A binder for this site on the Lar family restriction alleviation protein from Clostridium has to meet two kinds of chemistry at once. A helix and neighbouring strands offer greasy side chains, while nearby loops carry charges of both signs and exposed backbone. Covering the greasy patch releases water, but any polar group buried along the way needs a partner. The binder here is a nanobody, with residues numbered straight along each chain rather than by an antibody scheme. Nothing has been measured: all structures and effects on binding are computed.

The target sequence: MIWIECIKSIASTGKAGKCPYCGNINTDYAHVKVDNENGYLDVWCNECKKMGHISRVRINKEIKNVINLDEVHKVIPKYEITY

The starting nanobody: QVQLVESGGGLVQAGDSLRLSCAASGRIPSNYLMAWFRQAPGKEREFVAAITWGSGSTYYADSVRGRFTISKDNAKNTVNLRMNSLKSEDTAIYYCAAAYDLGVAGESLEEFIDYWGQGTQVTVSS

The predicted pose of the binder on its target:
């Protein structure tokens, strides 16, 4: 998927990296908790209005910036999902 | 830079046990996940097991749960895979791998791997 390097920056810097389409750093991410152990990861570019989605992500105590399903509409924009 | 070298592969009979080892060169960050993948002839490489380098939490593919055990030794900079009750379906090249732990699991993890070993062959005869 095209978003991999953008997502990897989260671990190395604490922030999502450059948008894979435009190179802009105006990007964000959130982990979404679906159940006690699992969820998904969304990453997006606010310039391009595009986003990446990783399903079946473990949500453990070490994962930061975790939101609940009822918070998604406030935090995660409805951008075009790309792969 | 981290380099990974697997050892311990070989030819065994069904029902046997085998222990793989992965030696890492260089420091592994505490927020890394170390993993084993395998690739059988004519098949895609698949996730086998993973261990978080810091906390030591372990994760397994359904096909190996209860038979395989992943472990680590931070002082020796090694990750091990003990494989019990081996089946012919376990025949594959086994790869050691490392990535940041972002919670990405199973099959999706392969795309996030930063470092791969060269692999060690495990062959299980009937």
């Amino acid at each position: 998927m095209i978003w991999i390097e953008c997502i990897k920056s989260i671990a190395s810097t604490g922030k999502a990296g450059k948008c894979p389409y435009c190179g802009n750093i105006n990007t964000d991410y959130a982990h979404v908790k679906v159940d006690n152990e699992n969820g998904y990861l969304d990453v997006w570019c606010n310039e391009c209005k595009k986003m990446g989605h990783i399903s079946r992500v473990r949500i453990n105590k070490e994962i930061k910036n975790v939101i609940n399903l009822d918070e998604v509409h406030k935090v995660i924009p409805k951008y075009e999902i790309t792969y | 830079q981290v380099q990974l070298v697997e050892s311990g592969g070989g030819l065994v009979q069904a029902g046997d046990s085998l222990r793989l080892s992965c030696a890492a060169s260089g420091r592994i960050p505490s927020n890394y996940l170390m993993a084993w993948f395998r690739q059988a002839p004519g098949k895609e490489r698949e996730f086998v097991a993973a261990i978080t380098w810091g906390s030591g939490s372990t994760y397994y593919a359904d096909s190996v749960r209860g038979r395989f055990t992943i472990s680590k030794d931070n002082a020796k900079n090694t990750v091990n895979l003990r494989m019990n009750s081996l089946k012919s379906e376990d025949t594959a090249i086994y790869y050691c791998a490392a990535a940041y732990d972002l919670g990405v699991a199973g099959e999706s993890l392969e795309e996030f791997i930063d470092y791969w070993g060269q692999g060690t062959q495990v062959t299980v005869s009937s």

The starting design works mainly through its CDR3 loop, which lies against the target's Ile4 to Ser12 helix and reaches across to its Arg58. Each mutant is compared with the reference, the best design so far.

The CDR3 residue Ala105 only grazes the target's Arg56 and Arg58. Where does A105W belong: predicted stronger binder, weaker binder or no change? Stronger binder. The tryptophan hydrogen-bonds to the backbone of Arg56 and lies against Arg58, which probably outweighs two losses: the salt bridge from the binder's Asp101 to Arg58, and the contact of its Tyr100 with the target's Ser12. This mutant becomes the reference.

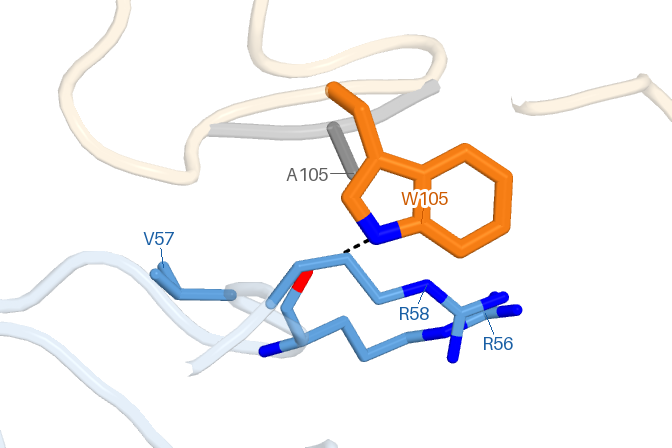
A105W beside the target's Arg56, Val57 and Arg58, with the old side chain in gray, the new one in orange and target residues in blue. These views use one predicted model apiece and draw its polar contacts as dashes; the text counts only contacts that most of the models share.

Y59L+F112N replaces two rings: Tyr59 in CDR2, resting on the target's Arg58, and Phe112 in CDR3, nestled among its Ile4, Ile7, Lys8 and Ile54. Can you tell whether predicted binding gets worse or better? Much worse, most likely. The mutant cannot be placed reliably on the target. A small polar amide seems a poor match for that greasy patch, though the leucine may share the blame.

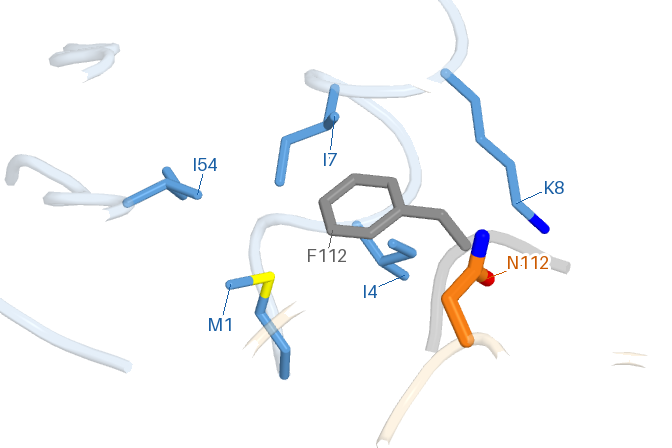
F112N with the target's Ile4, Ile7, Lys8 and Ile54.

Y59F+E111R removes the hydroxyl from Tyr59 and reverses the charge of Glu111, a CDR3 residue that hydrogen-bonds to the backbone of the target's Met1 and leans on its Ile4. Is predicted binding gained or reduced? Greatly reduced, with no trustworthy binding mode. Phenylalanine keeps the ring that meets Arg58, so suspicion falls on the arginine, which cannot accept a hydrogen bond as glutamate does.

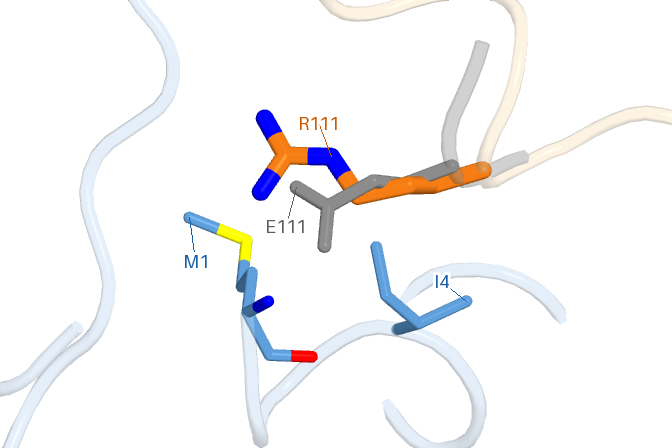
E111R with the target's Met1 and Ile4.

Leu102 in CDR3 covers the target's Ile7, Ile10 and Ala11, and its backbone hydrogen-bonds to the target's His31. Would L102P+F112Y, which also adds a hydroxyl to the ring beside Ile4 and Ile54, tighten or loosen the modelled grip? Loosen it badly, leaving the complex uncertain. Proline lacks a backbone NH and restricts the loop, while the hydroxyl may be buried without a partner. Either could be responsible.

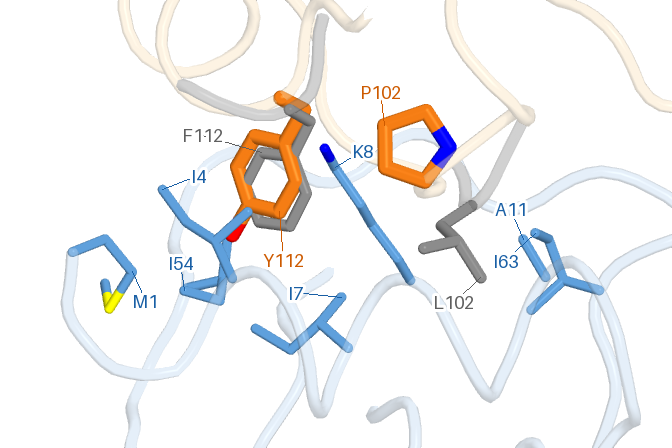
L102P+F112Y with the target's Ile4, Ile7, Lys8, Ala11 and Ile54.

W105Y+F112Y puts tyrosine in place of both the tryptophan bonded to the target's Arg56 backbone and the phenylalanine on the greasy patch. Is the prediction a stronger binder, a weaker one or no change? A far weaker binder, again without a dependable placement. The shared F112Y hints that the patch dislikes a hydroxyl, but giving up the tryptophan could also be costly.

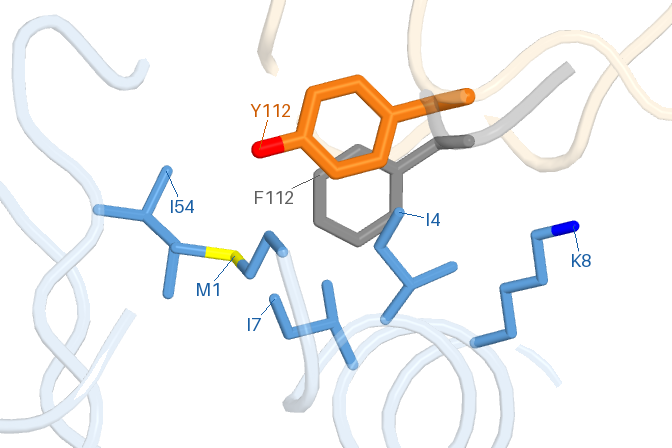
F112Y with the target's Ile4, Ile7, Lys8 and Ile54.

Asp114 in CDR3 forms a salt bridge with the target's Lys8, and Tyr59 still lies on its Arg58. Should we expect worse or better binding from Y59R+D114L? Worse, most likely. The new arginine keeps contact with Arg58 but brings two positive charges together. The leucine touches Lys8 without balancing its charge, so both changes look electrostatically unfavorable.

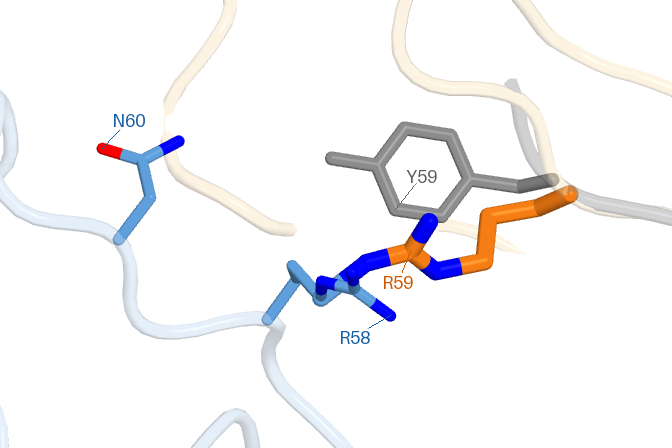
Y59R with the target's Arg58 and Asn60.

S55I+D114T alters Ser55 in CDR2, which just brushes the target's Glu62, along with the aspartate paired with its Lys8. Is computed binding gained or reduced? Reduced. The isoleucine settles against the target's Asn60 and Glu62, while the threonine hardly reaches Lys8. Greasy contact with polar residues is probably poor compensation for a salt bridge.

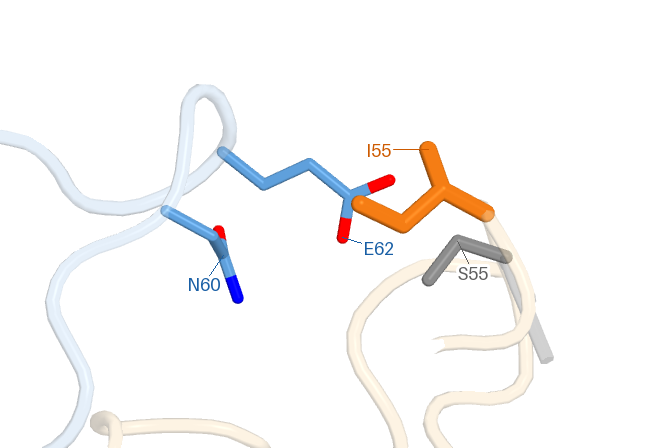
S55I with the target's Asn60 and Glu62.

Next to Leu102, with its hold on the target's helix, Gly103 makes a backbone-to-backbone hydrogen bond with the target's Arg58. Would L102F+G103M tighten or loosen the predicted grip? Loosen it severely, and no convincing complex emerges. Both changes add bulk where the loop runs close to the target, so crowding is a plausible cause.

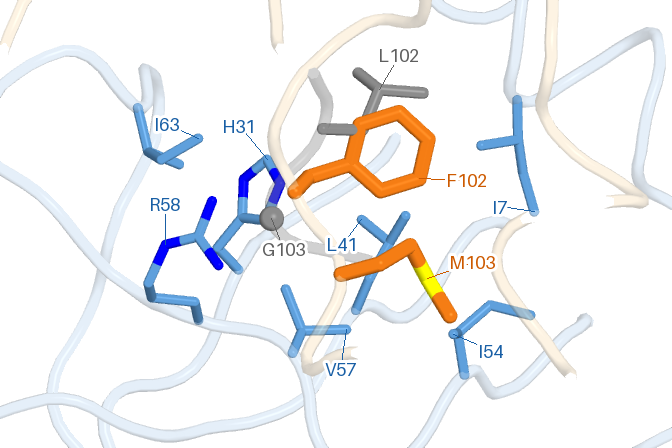
L102F+G103M with the target's Ile7, His31, Leu41, Ile54 and Arg58.

Thr52 in CDR2 has no lasting contact with the target, whereas Val104 in CDR3 touches its Ile54. Which bin suits T52S+V104I: predicted stronger, weaker or unchanged? Stronger. The serine comes just within reach of the target's Glu62, and the isoleucine stays against Ile54. Its extra carbon may fill that hydrophobic spot more fully, although the contacts change too little to say. Both changes join the reference.

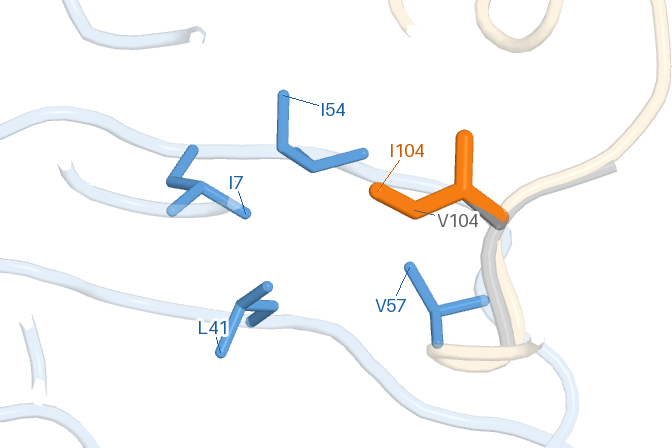
V104I with the target's Ile7, Leu41, Ile54 and Val57.

T58D+I104H swaps the CDR2 residue Thr58, at the fringe of the target's Arg58, and the isoleucine now touching its Ile54. Can you say whether modelled binding gets worse or better? Far worse, most likely, and the binder's position becomes unclear. An aspartate near an arginine looks attractive, but a polar histidine ring probably fits badly where valine and isoleucine sit comfortably.

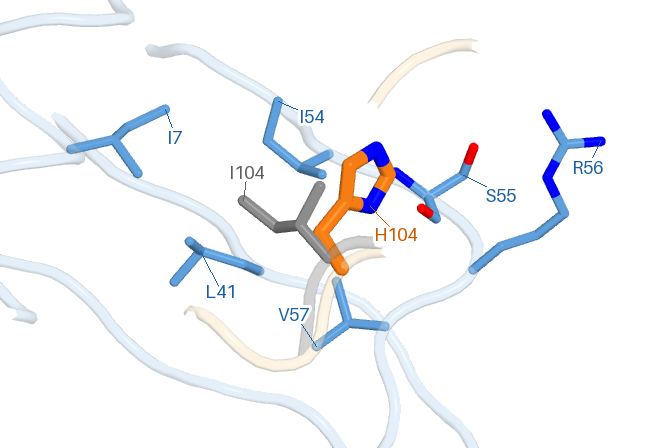
I104H with the target's Ile7, Leu41, Ile54 and Val57.

G103E+W105D brings acids to the target's two loop arginines, replacing the glycine bonded to Arg58 and the tryptophan that bonds to and rests on Arg56. Is predicted binding gained or reduced? Sharply reduced. Both acids form salt bridges and backbone hydrogen bonds with their arginines, and Glu103 also reaches the target's Asn60 and Ile63. The binder's Tyr100 regains Ser12, but its Leu102 loses Ile10 and the bond to His31. Exposed salt bridges apparently cannot repay a disturbed loop and a missing tryptophan.

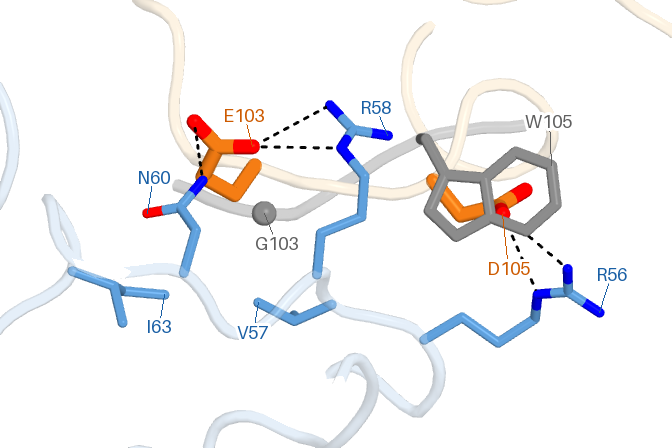
G103E+W105D with the target's Arg56, Arg58, Asn60 and Ile63.

T58P+F112V changes the threonine skimming the target's Arg58 and the phenylalanine spanning its Ile4, Ile7, Lys8 and Ile54. Would it tighten or loosen the expected grip? Loosen it greatly. The proline makes no lasting contact and the valine retains only Ile4, although the binder's Trp105 picks up Arg58 again. Being hydrophobic seems insufficient at position 112 without the reach of a ring, though the proline may also hurt.

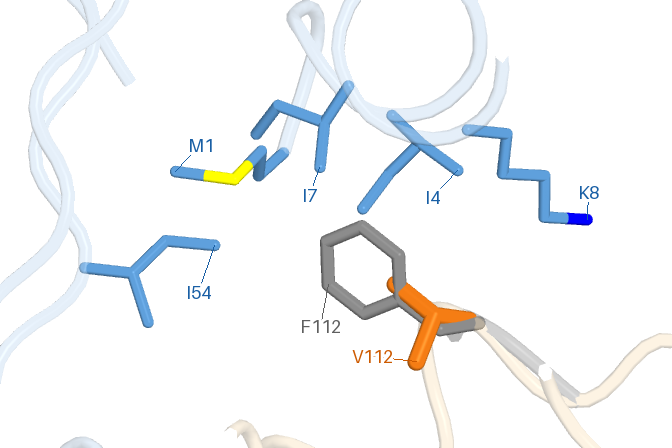
F112V with the target's Ile4, Ile7, Lys8 and Ile54.

E111Y is a single change at the glutamate that holds the target's Met1 backbone and touches its Ile4. Would you class it as a stronger binder, a weaker one or no change in the prediction? A much weaker binder. Tyrosine keeps the Ile4 contact, but the hydrogen bond disappears, as does the salt bridge from the binder's Asp114 to Lys8. The glutamate therefore seems to steady this whole end of the interface.

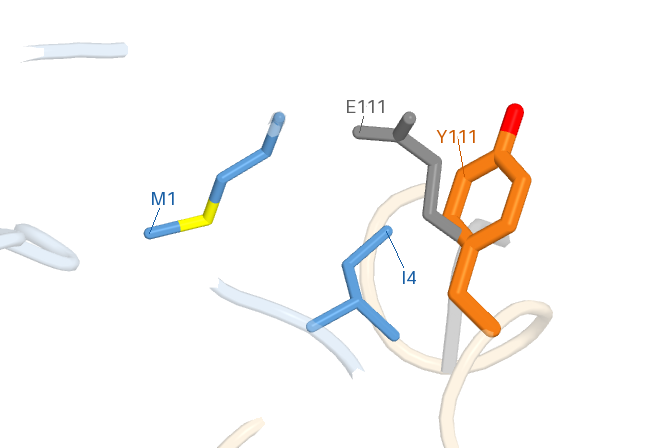
E111Y with the target's Met1 and Ile4.

Met34 in CDR1 makes no regular contact with the target, and Asp101 in CDR3 now sits near the target's Glu62, another negative charge. Does predicted binding get worse or better with M34V+D101N? Better, most likely. The asparagine hydrogen-bonds to Glu62, and the binder's Ser52 and Ser55 now do too, with Ser55 also fitting against it. Turning a repelling acid into a donor is the likely explanation, but the valine, still out of contact, could help indirectly. This mutant is the new reference.

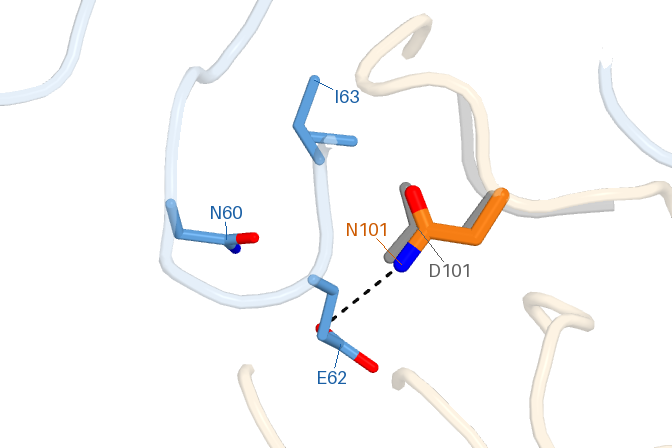
D101N with the target's Asn60, Glu62 and Ile63.

Tyr59 now hydrogen-bonds to the target's Asn60 while resting on its Arg58, and Leu102 still covers Ile7, Ile10 and Ala11 and bonds to His31. Is modelled binding gained or reduced with Y59L+L102V? Heavily reduced. Leu59 scarcely meets Arg58 and loses Asn60, while Val102 keeps only Ile7 and the His31 bond. The binder's Thr58 and Trp105 gain contact with the target's Arg58, but Trp105 loses its bond to Arg56. Both replacements appear too small for their places.

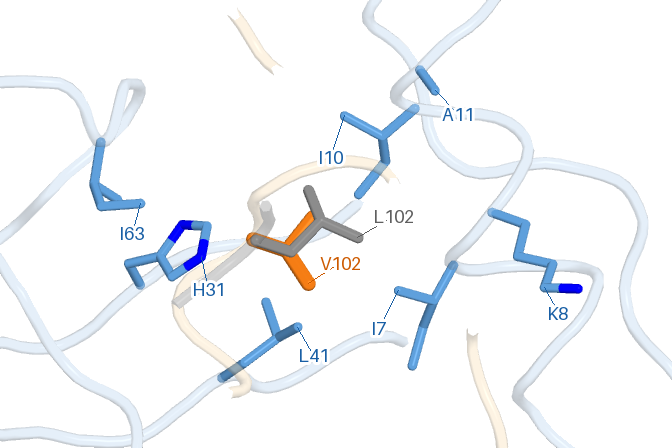
L102V with the target's Ile7, Ile10, Ala11 and His31.

In CDR3, Tyr100 lies over the target's Ala11 and Ser12, and Ile113 lightly touches its Lys8. Would Y100I+I113E tighten or loosen the computed grip? Loosen it considerably. Ile100 meets Lys8 and Ala11 but leaves Ser12, and Glu113 forms no salt bridge with Lys8. Losing the broad ring or adding an unpaired charge may matter, but these modest contact shifts do not explain so large a drop.

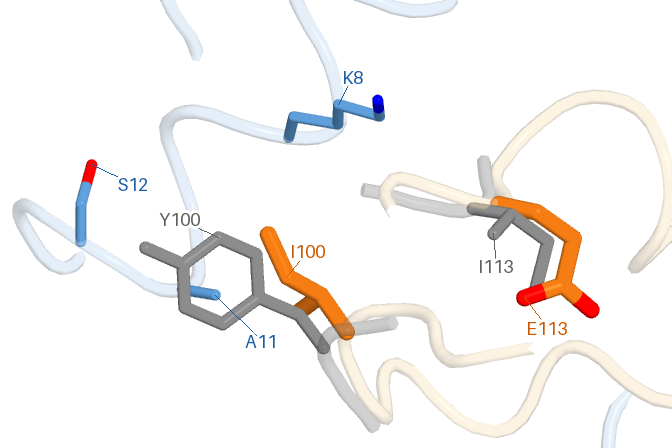
Y100I+I113E with the target's Lys8, Ala11 and Ser12.

Gly54 in CDR2 sits at the edge of the target's Glu62. Into which bin does the prediction put G54R: stronger, weaker or no change? Essentially no change. The arginine also only grazes Glu62 and forms no salt bridge, presumably remaining in solvent. The reference keeps its glycine.

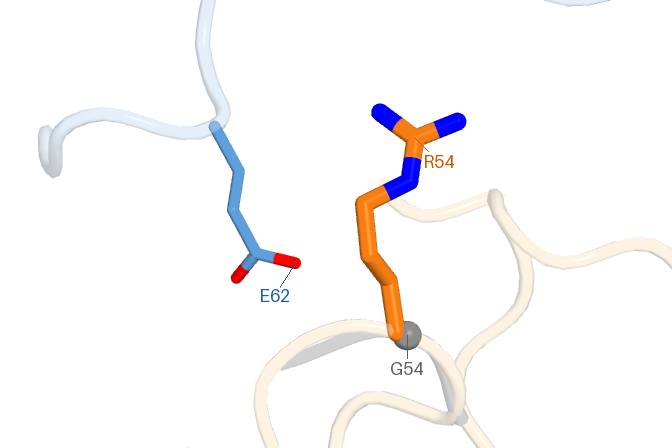
G54R with the target's Glu62.

S30R+F112E places charges at Ser30 in CDR1, which has slight contact with the target's Glu62, and at Phe112, among its isoleucines and Lys8. Can you tell whether predicted binding gets worse or better? Much worse, most likely, with no credible placement on the target. Each new charge has an opposite charge nearby, but burying a carboxylate among isoleucines probably costs more than pairing could return.

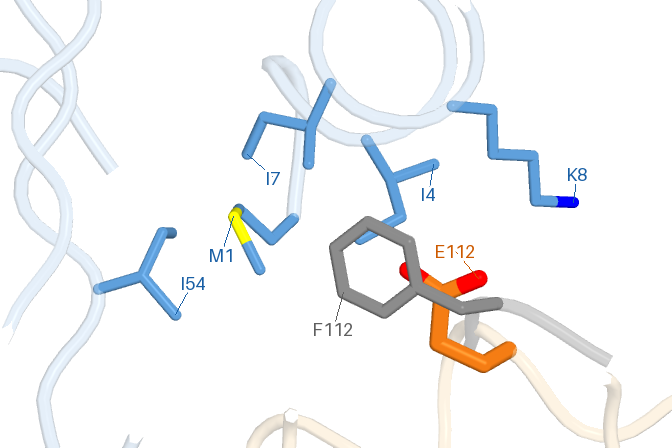
S30R+F112E is represented by its F112E change, with the target's Ile4, Ile7, Lys8 and Ile54.

The best design overall carries M34V+T52S+D101N+V104I+A105W. It is predicted to bind far better than the start, and its interface is modelled with confidence.

Its sequence: QVQLVESGGGLVQAGDSLRLSCAASGRIPSNYLVAWFRQAPGKEREFVAAISWGSGSTYYADSVRGRFTISKDNAKNTVNLRMNSLKSEDTAIYYCAAAYNLGIWGESLEEFIDYWGQGTQVTVSS

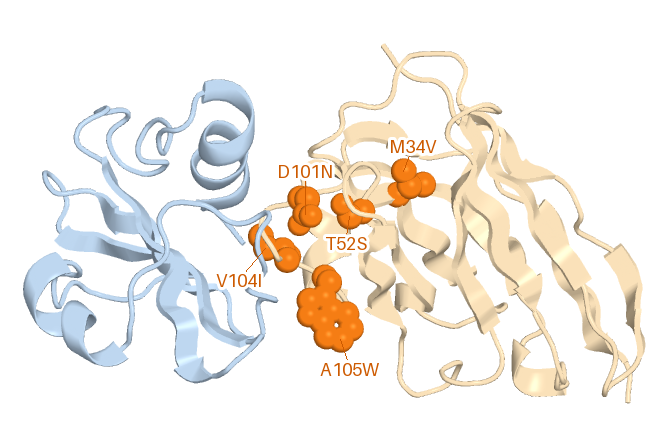
The final complex, with the target in pale blue, the binder in pale orange and side chains that differ from the start as orange spheres.

The predictions favor a well-fitted hydrophobic centre supplied by CDR3: Phe112 among the target's Ile4, Ile7, Lys8 and Ile54, Leu102 along its helix, Ile104 on its Ile54, and Tyr100 over its Ala11 and Ser12. Every mutant that replaces Phe112 or Leu102 fares far worse, although each includes a second change. Along the target's arginine loop, they favor a glycine at binder position 103 and a tryptophan at 105, both bonding to backbone, with Tyr59 meeting the target's Arg58 and Asn60.

At the edges, the predictions favor acids at binder positions 111 and 114, for the target's Met1 backbone and Lys8, and neutral donors at 52, 55 and 101 around its Glu62. They argue against polar or undersized side chains in the centre, extra bulk at 102 and 103, like charges side by side, and new salt bridges bought at the expense of a good fit.